# Interface substitutions in an antibody Fv against SH3 domain-binding glutamic acid-rich-like protein 3

The starting design is an antibody Fv that rests with both chains against SH3 domain-binding glutamic acid-rich-like protein 3 from Percomorphaceae. All structures and effects on binding are computed predictions, not measurements.

Target sequence: MQDGKLCPNLFTLSASSSLHTSRQDTAAFSVFFFTKTCFYLYWKITFKMAEKTVSVYMASVSGSLEMKKSQDRIFSVLSSKKIPFKAVDITQDSEYKDLMRKIAGNPTALPPQICNGDQYCGDFAAFENAVELNQLEQFLKL

Starting design: VH: QVQLQESGPGLVKPSQTLSLTCSFSGFSLSDRPYAIGWIRQPSGKGLEWLAHIFRSGKTNYNPSLKSRLTISKDTSKNQVSLKITSVTAADTAVYFCARAEGLLSGFESWGQGTLVTVSS VL: DIQMTQSTSSLSASVGDRVTITCRASQSVSYGVNWYQQKPGKAVKLLIYWASQLESGVPSRFSGSGSGTDYTLTISSLQQEDFATYFCQQGFGGVLTFGQGTKLEIK

Predicted structure:
């Protein structure tokens, strides 16, 4: 993802992409622009880390055996490498499934799907390839 | 900083409806796909999950209590409410609200809890 | 519903000890176990999520492991402030269940 959506924002930001180069960052003012500063970069690192969290979209129930094996493989690798991540269960709320598909850019995507904040990293096949090539951190956009 | 605070009546008579409110600050439900849950703990006992509500408005309830529970949200007020109908002495507990993202990764932020006593 | 069983209700140990608390799920939860600490007069605190992930701000002496049905919380060198009750929890299928809790008493 670019360094902040259009250099935007505070603690809150517009998901639009907003467009152009919107630089305004107030809770009420989505078009506010602000200049790059050391504080912005510090804030982006410290507070945006929650948005840059690796997320594994997964299905806890009703998944195929192959899906369960793929999910467990991802969890095992990330845990063994001590890479922080959150498991997001798409079976608990259809919004999670819709979000997974929106980030993946694929309206029929199935779990597992791996993201870093709003940025798509890839599916299981891409994950395994990154592990085999010793490029996992690059794949996770860390 | 993320904070959650429970408020409730303190004392409720048997057969009445218990109403609880979780007020939170430092985040909005619209920021991320959070869920807010209610958990209770009778004195000297363990934790019992009651219900949770997702940002979308979808709800899940503890099956053993489902007929008596209603959870709702007001995103603009940063509040989540729980109602428990037809209370008895068994509903005496400390009531907590807590926040989770994705739910399976646990409740990372909890309120301090509020005691509710059901007594005549 | 998936039952979570903490077979030990209370455990005594000395400062500096390595302590292990166990939790068993009635069916597989594929790493989906979280661990919480509760101290008297304090908010409940998430320690470990997804079996082995350390929550931010939690001391590194805490760790979690396990898969399938059997999970453990380990404190590698017990400190005075670790006197508390510890709960495991799972949430598969949107129905959350906690273990009964293990009270850790420091001699």
């Amino acid at each position: 993802m670019q360094d902040g959506k259009l250099c935007p924002n505070l603690f809150t930001l517009s998901a639009s992409s907003s467009l152009h180069t919107s630089r305004q960052d107030t809770a009420a003012f989505s078009v506010f622009f602000f200049t790059k500063t050391c504080f912005y970069l510090y804030w982006k690192i410290t507070f945006k880390m929650a948005e840059k969290t690796v997320s594994v979209y997964m299905a806890s129930v009703s998944g195929s055996l192959e899906m369960k094996k793929s999910q467990d493989r991802i969890f095992s690798v990330l845990s063994s490498k001590k890479i922080p991540f959150k498991a997001v269960d798409i079976t608990q709320d259809s919004e999670y499934k819709d979000l997974m598909r929106k980030i993946a850019g694929n309206p029929t995507a199935l779990p597992p799907q791996i993201c870093n904040g709003d940025q798509y990293c890839g599916d299981f096949a891409a994950f395994e390839n990154a592990v085999e090539l010793n490029q996992l951190e690059q794949f996770l956009k860390l | 900083q993320v904070q959650l605070q429970e408020s409730g009546p303190g004392l409720v008579k048997p057969s009445q409806t218990l109403s609880l409110t979780c007020s939170f600050s430092g985040f909005s439900l619209s920021d991320r796909p959070y869920a807010i849950g209610w958990i209770r703990q009778p004195s000297g006992k363990g934790l019992e999950w009651l219900a949770h509500i997702f940002r979308s408005g979808k709800t899940n309830y503890n099956p053993s209590l489902k007929s008596r529970l209603t959870i709702s949200k007001d995103t603009s007020k940063n509040q989540v409410s729980l109602k428990i109908t037809s209370v008895t002495a068994a509903d005496t507990a400390v009531y907590f609200c807590a926040r989770a993202e994705g739910l399976l990764s646990g409740f990372e932020s909890w309120g301090q809890g509020t005691l509710v006593t059901v007594s005549s | 519903d998936i039952q979570m069983t903490q077979s030990t209700s209370s455990l005594s140990a000395s400062v500096g000890d390595r302590v292990t608390i166990t939790c068993r799920a009635s069916q597989s939860v594929s790493y989906g176990v979280n661990w919480y600490q509760q101290k008297p007069g304090k908010a409940v605190k998430l320690l470990i999520y997804w079996a082995s992930q350390l929550e931010s701000g939690v001391p590194s002496r805490f760790s979690g492991s396990g898969s399938g049905t059997d999970y453990t919380l380990t404190i590698s060198s017990l400190q005075q402030e670790d006197f508390a009750t510890y709960f495991c929890q799972q949430g598969f299928g949107g129905v959350l269940t906690f273990g009964q809790g293990t009270k850790l008493e420091i001699k």

Binder residues carry the prefix H: (heavy) or L: (light), target residues carry none, and numbering is sequential along each chain. CDR-H1 and CDR-H2 meet the stretch from Gln92 to Tyr96, while CDR-H3 reaches the strand residues Met58, Ala87 and Asp89. The light chain covers the helix bearing Asp72, Phe75 and Ser79, along with loop residues Phe85 and Ser60.

## H:L104A

H:Leu104 in CDR-H3 lies against Met58 and Asp89. As long as H:L104A is included, the binder is predicted to outbind the starting design. The alanine only grazes Ala87 and Asp89, but the H:Gly102 backbone gains a hydrogen bond to Tyr96, suggesting that less bulk lets the loop settle. This design becomes the parent sequence, the best so far and the basis for further substitutions.

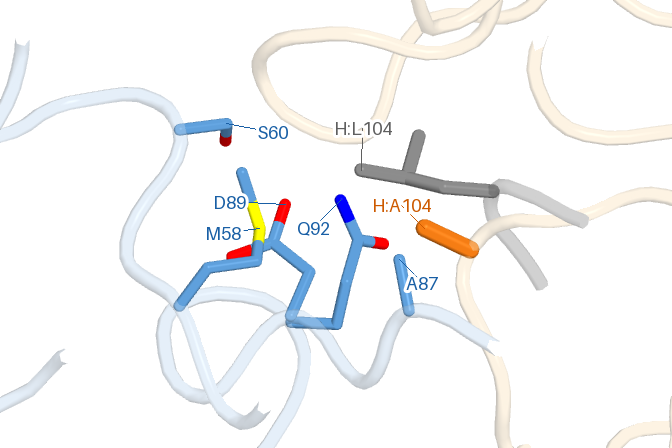
H:L104A near Met58, Ala87 and Asp89, with the old side chain gray, the new one orange and target residues blue. Throughout, dashed lines are the polar contacts of just the one model drawn; the text goes by what most predictions agree on, which may be fewer bonds.

## L:Q53N

L:Gln53 in CDR-L2 touches Pro84 and Phe85 and hydrogen-bonds to the Phe85 backbone. Introduce L:Q53N and the result is a predicted improvement in binding. Asparagine gives up Pro84 but keeps both interactions with Phe85, perhaps making the same bond with less flexibility to lose. The substitution joins the parent sequence.

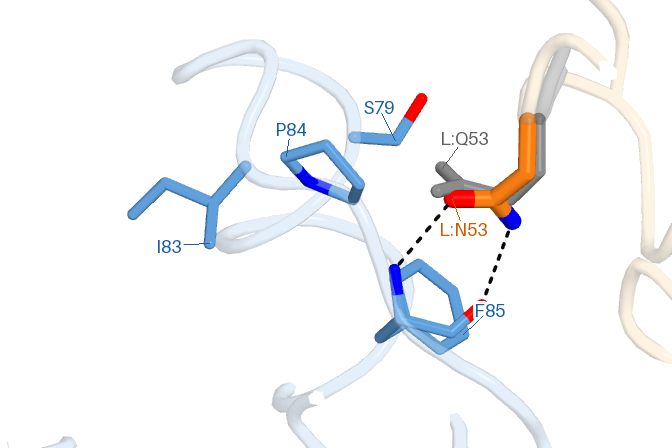
L:Q53N beside Pro84 and Phe85.

## H:P33M/L:Y31V

H:Pro33 in CDR-H1 rests on Tyr96 and bonds to it through the backbone, while L:Tyr31 in CDR-L1 covers Phe75 and Ser76. When H:P33M/L:Y31V is evaluated for binding, the computed verdict is strongly unfavorable. Methionine touches Tyr96 and Leu99 without the hydrogen bond, and valine reaches only Phe75. Either loss could be responsible, and neither substitution is kept.

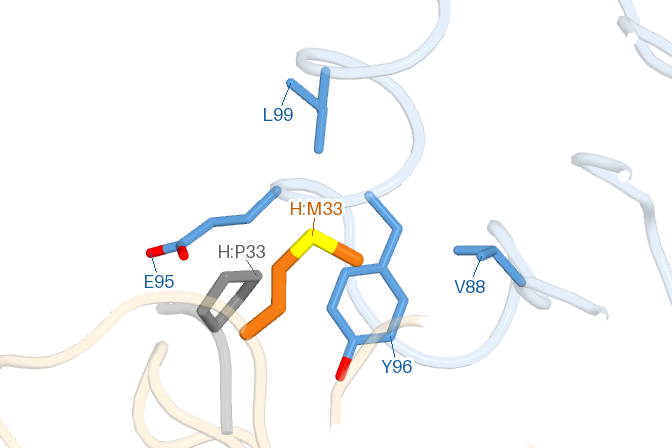
H:P33M with Tyr96 and Leu99.

## H:F54Y/L:Y31L

The binder is altered at H:Phe54, which contacts Gln92, Asp93 and Tyr96 from CDR-H2, and at L:Tyr31, over Phe75 and Ser76. Its modelled grip is thereby loosened. H:Tyr54 adds a hydrogen bond to Gln92 and the L:Gly93 backbone adds one to Ser60, but L:Leu31 loses Ser76. Removing the ring there may outweigh these gains, although the two effects cannot be separated. The pair is set aside.

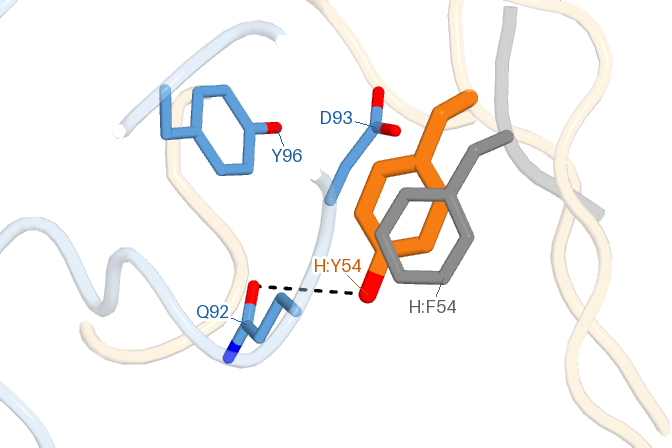
H:F54Y among Gln92, Asp93 and Tyr96.

## L:F92W

L:Phe92 in CDR-L3 leans on Ser60. Judged against the parent sequence, the L:F92W design's predicted hold is neither firmer nor looser. Tryptophan retains Ser60, extends to Met58 and hydrogen-bonds to the Ser60 backbone. These contacts do not explain the lack of benefit, and the parent sequence stands.

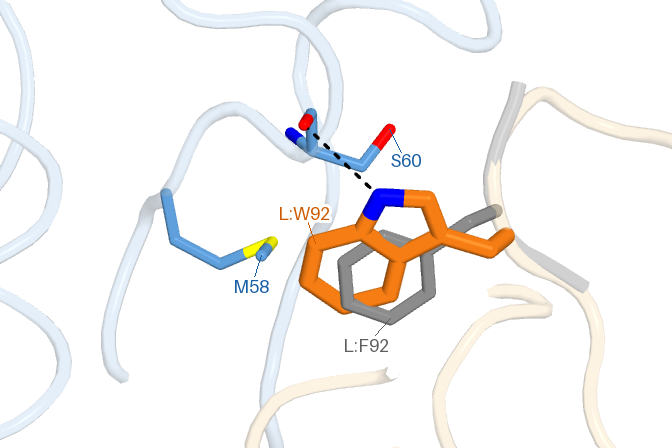
L:F92W against Met58 and Ser60.

## L:Y31H

Histidine replaces L:Tyr31, which lies on the helix at Phe75 and Ser76. With L:Y31H included, the binder is expected to track the parent sequence closely. Histidine preserves both contacts and hydrogen-bonds to Asp72, while the L:Gly93 backbone bonds to Ser60. A smaller aromatic ring apparently suffices, though it is not adopted.

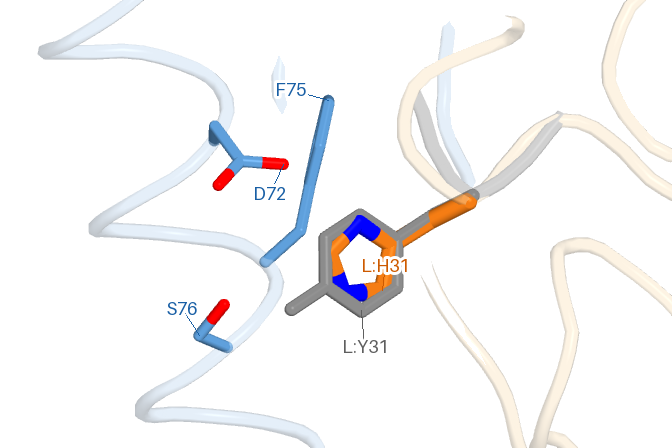
L:Y31H alongside Asp72, Phe75 and Ser76.

## L:F92Q

This design exchanges the ring of L:Phe92, next to Ser60, for an amide. Introduce L:F92Q and what follows is a steep decline in predicted binding. Glutamine finds no lasting partner, L:Tyr31 leaves Phe75 and Ser76 for Ser60 and Asp89, and L:Ser30 loses its bond to Asp72. The ring may therefore help hold CDR-L1 on the helix. Phenylalanine stays.

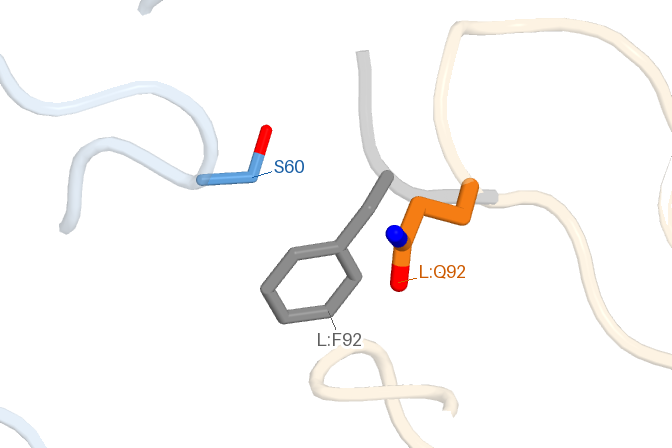
L:F92Q with Ser60.

## L:S30G/L:N53Q

L:Ser30 in CDR-L1 hydrogen-bonds to Lys68 and Asp72, and L:Asn53 to the Phe85 backbone. L:S30G/L:N53Q is assessed for its effect on binding, and the prediction is unfavorable. Glutamine maintains the Phe85 interactions, but glycine makes no stable contact. L:Tyr31 also loses Ser76, and L:Ser52 its bond to Ser79. The earlier comparison of glutamine with asparagine suggests that the reversal contributes, leaving glycine's share uncertain. Both are dropped.

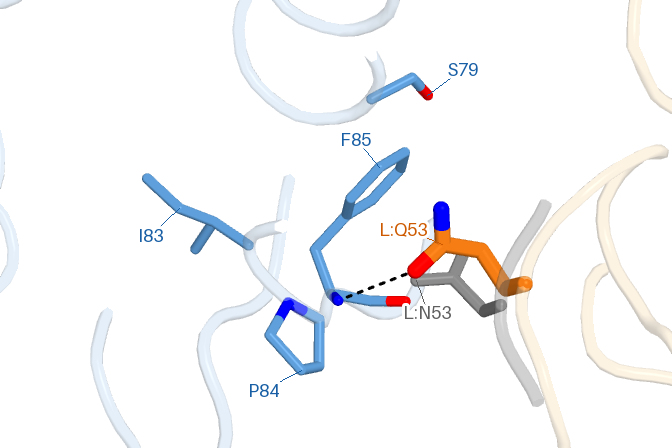
L:N53Q near Ser79 and Phe85.

## L:N53Y

The binder is altered by L:N53Y, replacing the small amide that touches Phe85 and bonds to its backbone. Its predicted grip is thereby greatly loosened. Tyrosine spreads over Ser79, Ile83, Pro84 and Phe85 and bonds to the Ile83 backbone instead. The Fv shifts, and CDR-L1 loses its Asp72 bond and Ser76 contact. The ring seems too large for the original pose, so asparagine remains.

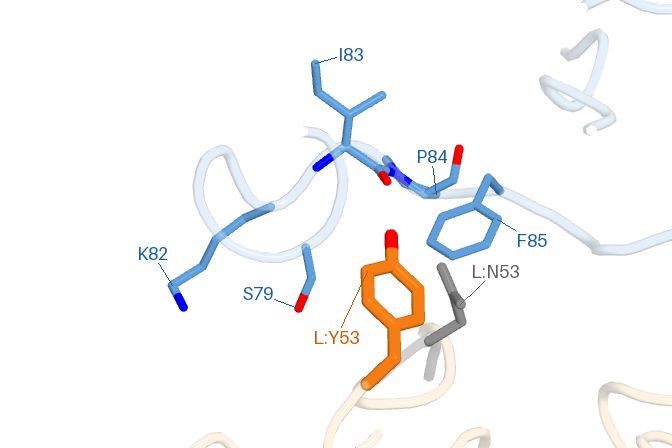
L:N53Y with Ser79, Ile83, Pro84 and Phe85.

## H:S56R/L:N53I

H:Ser56 in CDR-H2 hydrogen-bonds to Asp93, as L:Asn53 does to the Phe85 backbone. Compared with the parent sequence, the H:S56R/L:N53I design's modelled hold is far looser. Arginine trades the Asp93 bond for salt bridges to Glu95 and Asp98, and isoleucine touches Pro84 and Phe85 with a side chain that cannot hydrogen-bond. The new charge pairs apparently fail to offset what is lost, though neither substitution is isolated. Neither is retained.

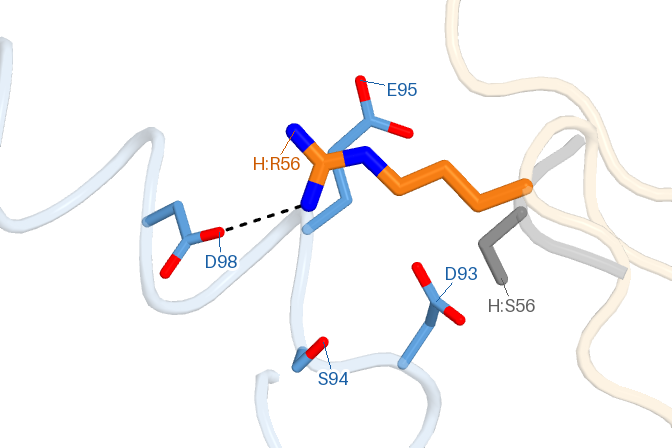
H:S56R near Asp93, Glu95 and Asp98.

## L:Y31R

Arginine takes the place of L:Tyr31 over Phase75's helical surface, where the ring touches Phe75 and Ser76. As long as L:Y31R is present, the binder is expected to underperform the parent sequence. Arginine keeps only Ser76, and L:Ser30 loses its bond to Asp72. A flexible, charged chain probably suits Phe75 less well than a ring does, and tyrosine is kept.

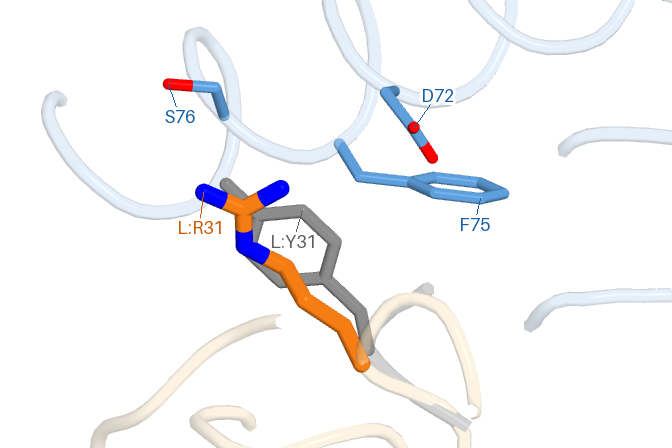
L:Y31R with Asp72, Phe75 and Ser76.

## L:S30T/L:Y49F

L:Ser30 bonds to Lys68 and Asp72, while the framework residue L:Tyr49 lies against Lys86. Introduce L:S30T/L:Y49F and the result is a decline in computed binding. Phenylalanine still meets Lys86, whereas threonine touches Asp72 without either hydrogen bond. Those bonds offer a plausible explanation, but the missing tyrosine hydroxyl may also matter. The parent sequence is unchanged.

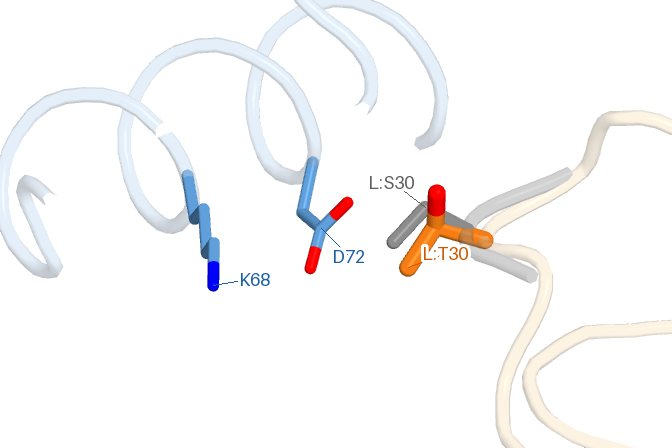
L:S30T beside Lys68 and Asp72.

## H:F54H

H:Phe54 sits against Gln92, Asp93 and Tyr96. H:F54H is evaluated for binding, and the predicted effect is neutral. Histidine keeps Asp93 and Tyr96 and hydrogen-bonds to the latter, but neither it nor H:Lys58 packs against Gln92. Together with small gains at Glu95 and Ser60, these changes may cancel. The substitution is not carried forward.

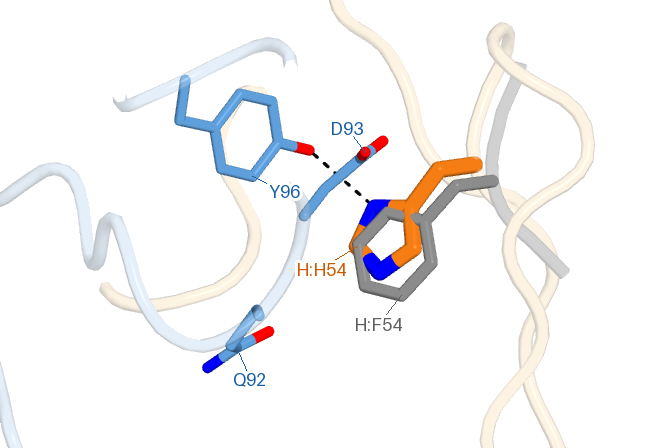
H:F54H with Gln92, Asp93 and Tyr96.

## H:K58H

The binder is altered at H:Lys58 in CDR-H2, which touches Gln92 and Asp93 and bonds to the Gln92 backbone. Its modelled grip stays about as it was. Histidine preserves the bond and the Asp93 contact, suggesting that lysine's charge is dispensable. The parent sequence keeps lysine.

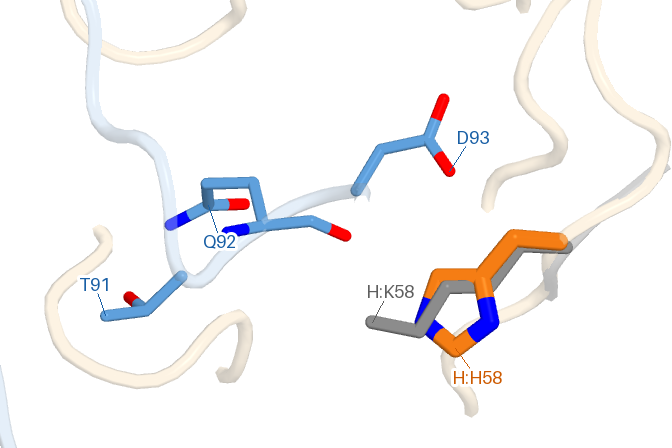
H:K58H next to Gln92 and Asp93.

## H:L103I/L:F92W

H:Leu103 in CDR-H3 only brushes Gln92 and Tyr96, and L:Phe92 rests on Ser60. Judged against the parent sequence, the H:L103I/L:F92W design's predicted hold is firmer. Isoleucine has no persistent target contact, while tryptophan again meets Met58 and Ser60 and bonds to the Ser60 backbone. The L:Gly93 and L:Gly94 backbones gain bonds to Ser60 and Gln92, respectively. Because L:F92W alone is neutral, isoleucine probably contributes indirectly, by itself or with tryptophan, perhaps by adjusting the loops. Both substitutions are kept.

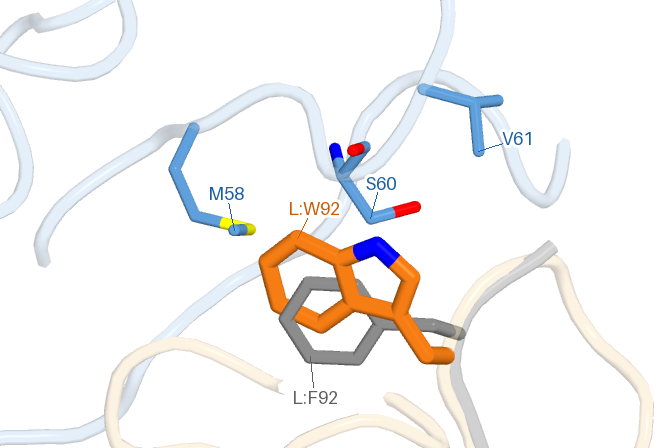
L:F92W with Met58, Ser60 and Val61.

## What the target asks of a binder

The best design overall carries H:L103I/H:L104A/L:Q53N/L:F92W. Its interface is modelled with confidence, and it is predicted to bind far better than the starting design.

Final sequence: VH: QVQLQESGPGLVKPSQTLSLTCSFSGFSLSDRPYAIGWIRQPSGKGLEWLAHIFRSGKTNYNPSLKSRLTISKDTSKNQVSLKITSVTAADTAVYFCARAEGIASGFESWGQGTLVTVSS VL: DIQMTQSTSSLSASVGDRVTITCRASQSVSYGVNWYQQKPGKAVKLLIYWASNLESGVPSRFSGSGSGTDYTLTISSLQQEDFATYFCQQGWGGVLTFGQGTKLEIK

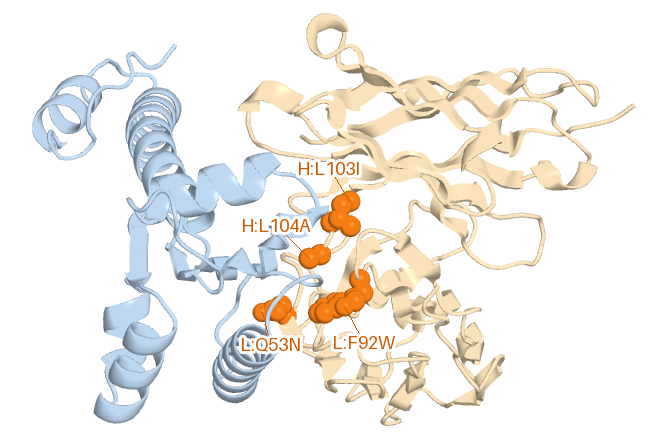
The final complex, with the target pale blue, the binder pale orange and side chains that differ from the start as orange spheres.

On the heavy chain, H:Pro33 and CDR-H2 carry the contact with Gln92 to Tyr96, and histidine is tolerated in place of H:Phe54 or H:Lys58. The predictions favor small H:Ala104 over the strands, and H:Ile103 paired with L:Trp92.

On the light chain, L:Trp50, which is never varied, spans Met58, Phe75, Phe85 and Ala87. Around it, the predictions favor aromatic rings at L:31 and L:92, the short amide of L:Asn53 at the Phe85 backbone and, less certainly, L:Ser30 at Asp72. They disfavor bulk at L:53, arginine at L:31 and glutamine at L:92. Replacing H:Pro33 or H:Ser56, or making L:31 aliphatic, is also suspect, although that evidence comes only from paired substitutions. Added contacts alone do not ensure better predicted binding, particularly when they come at the cost of existing hydrogen bonds.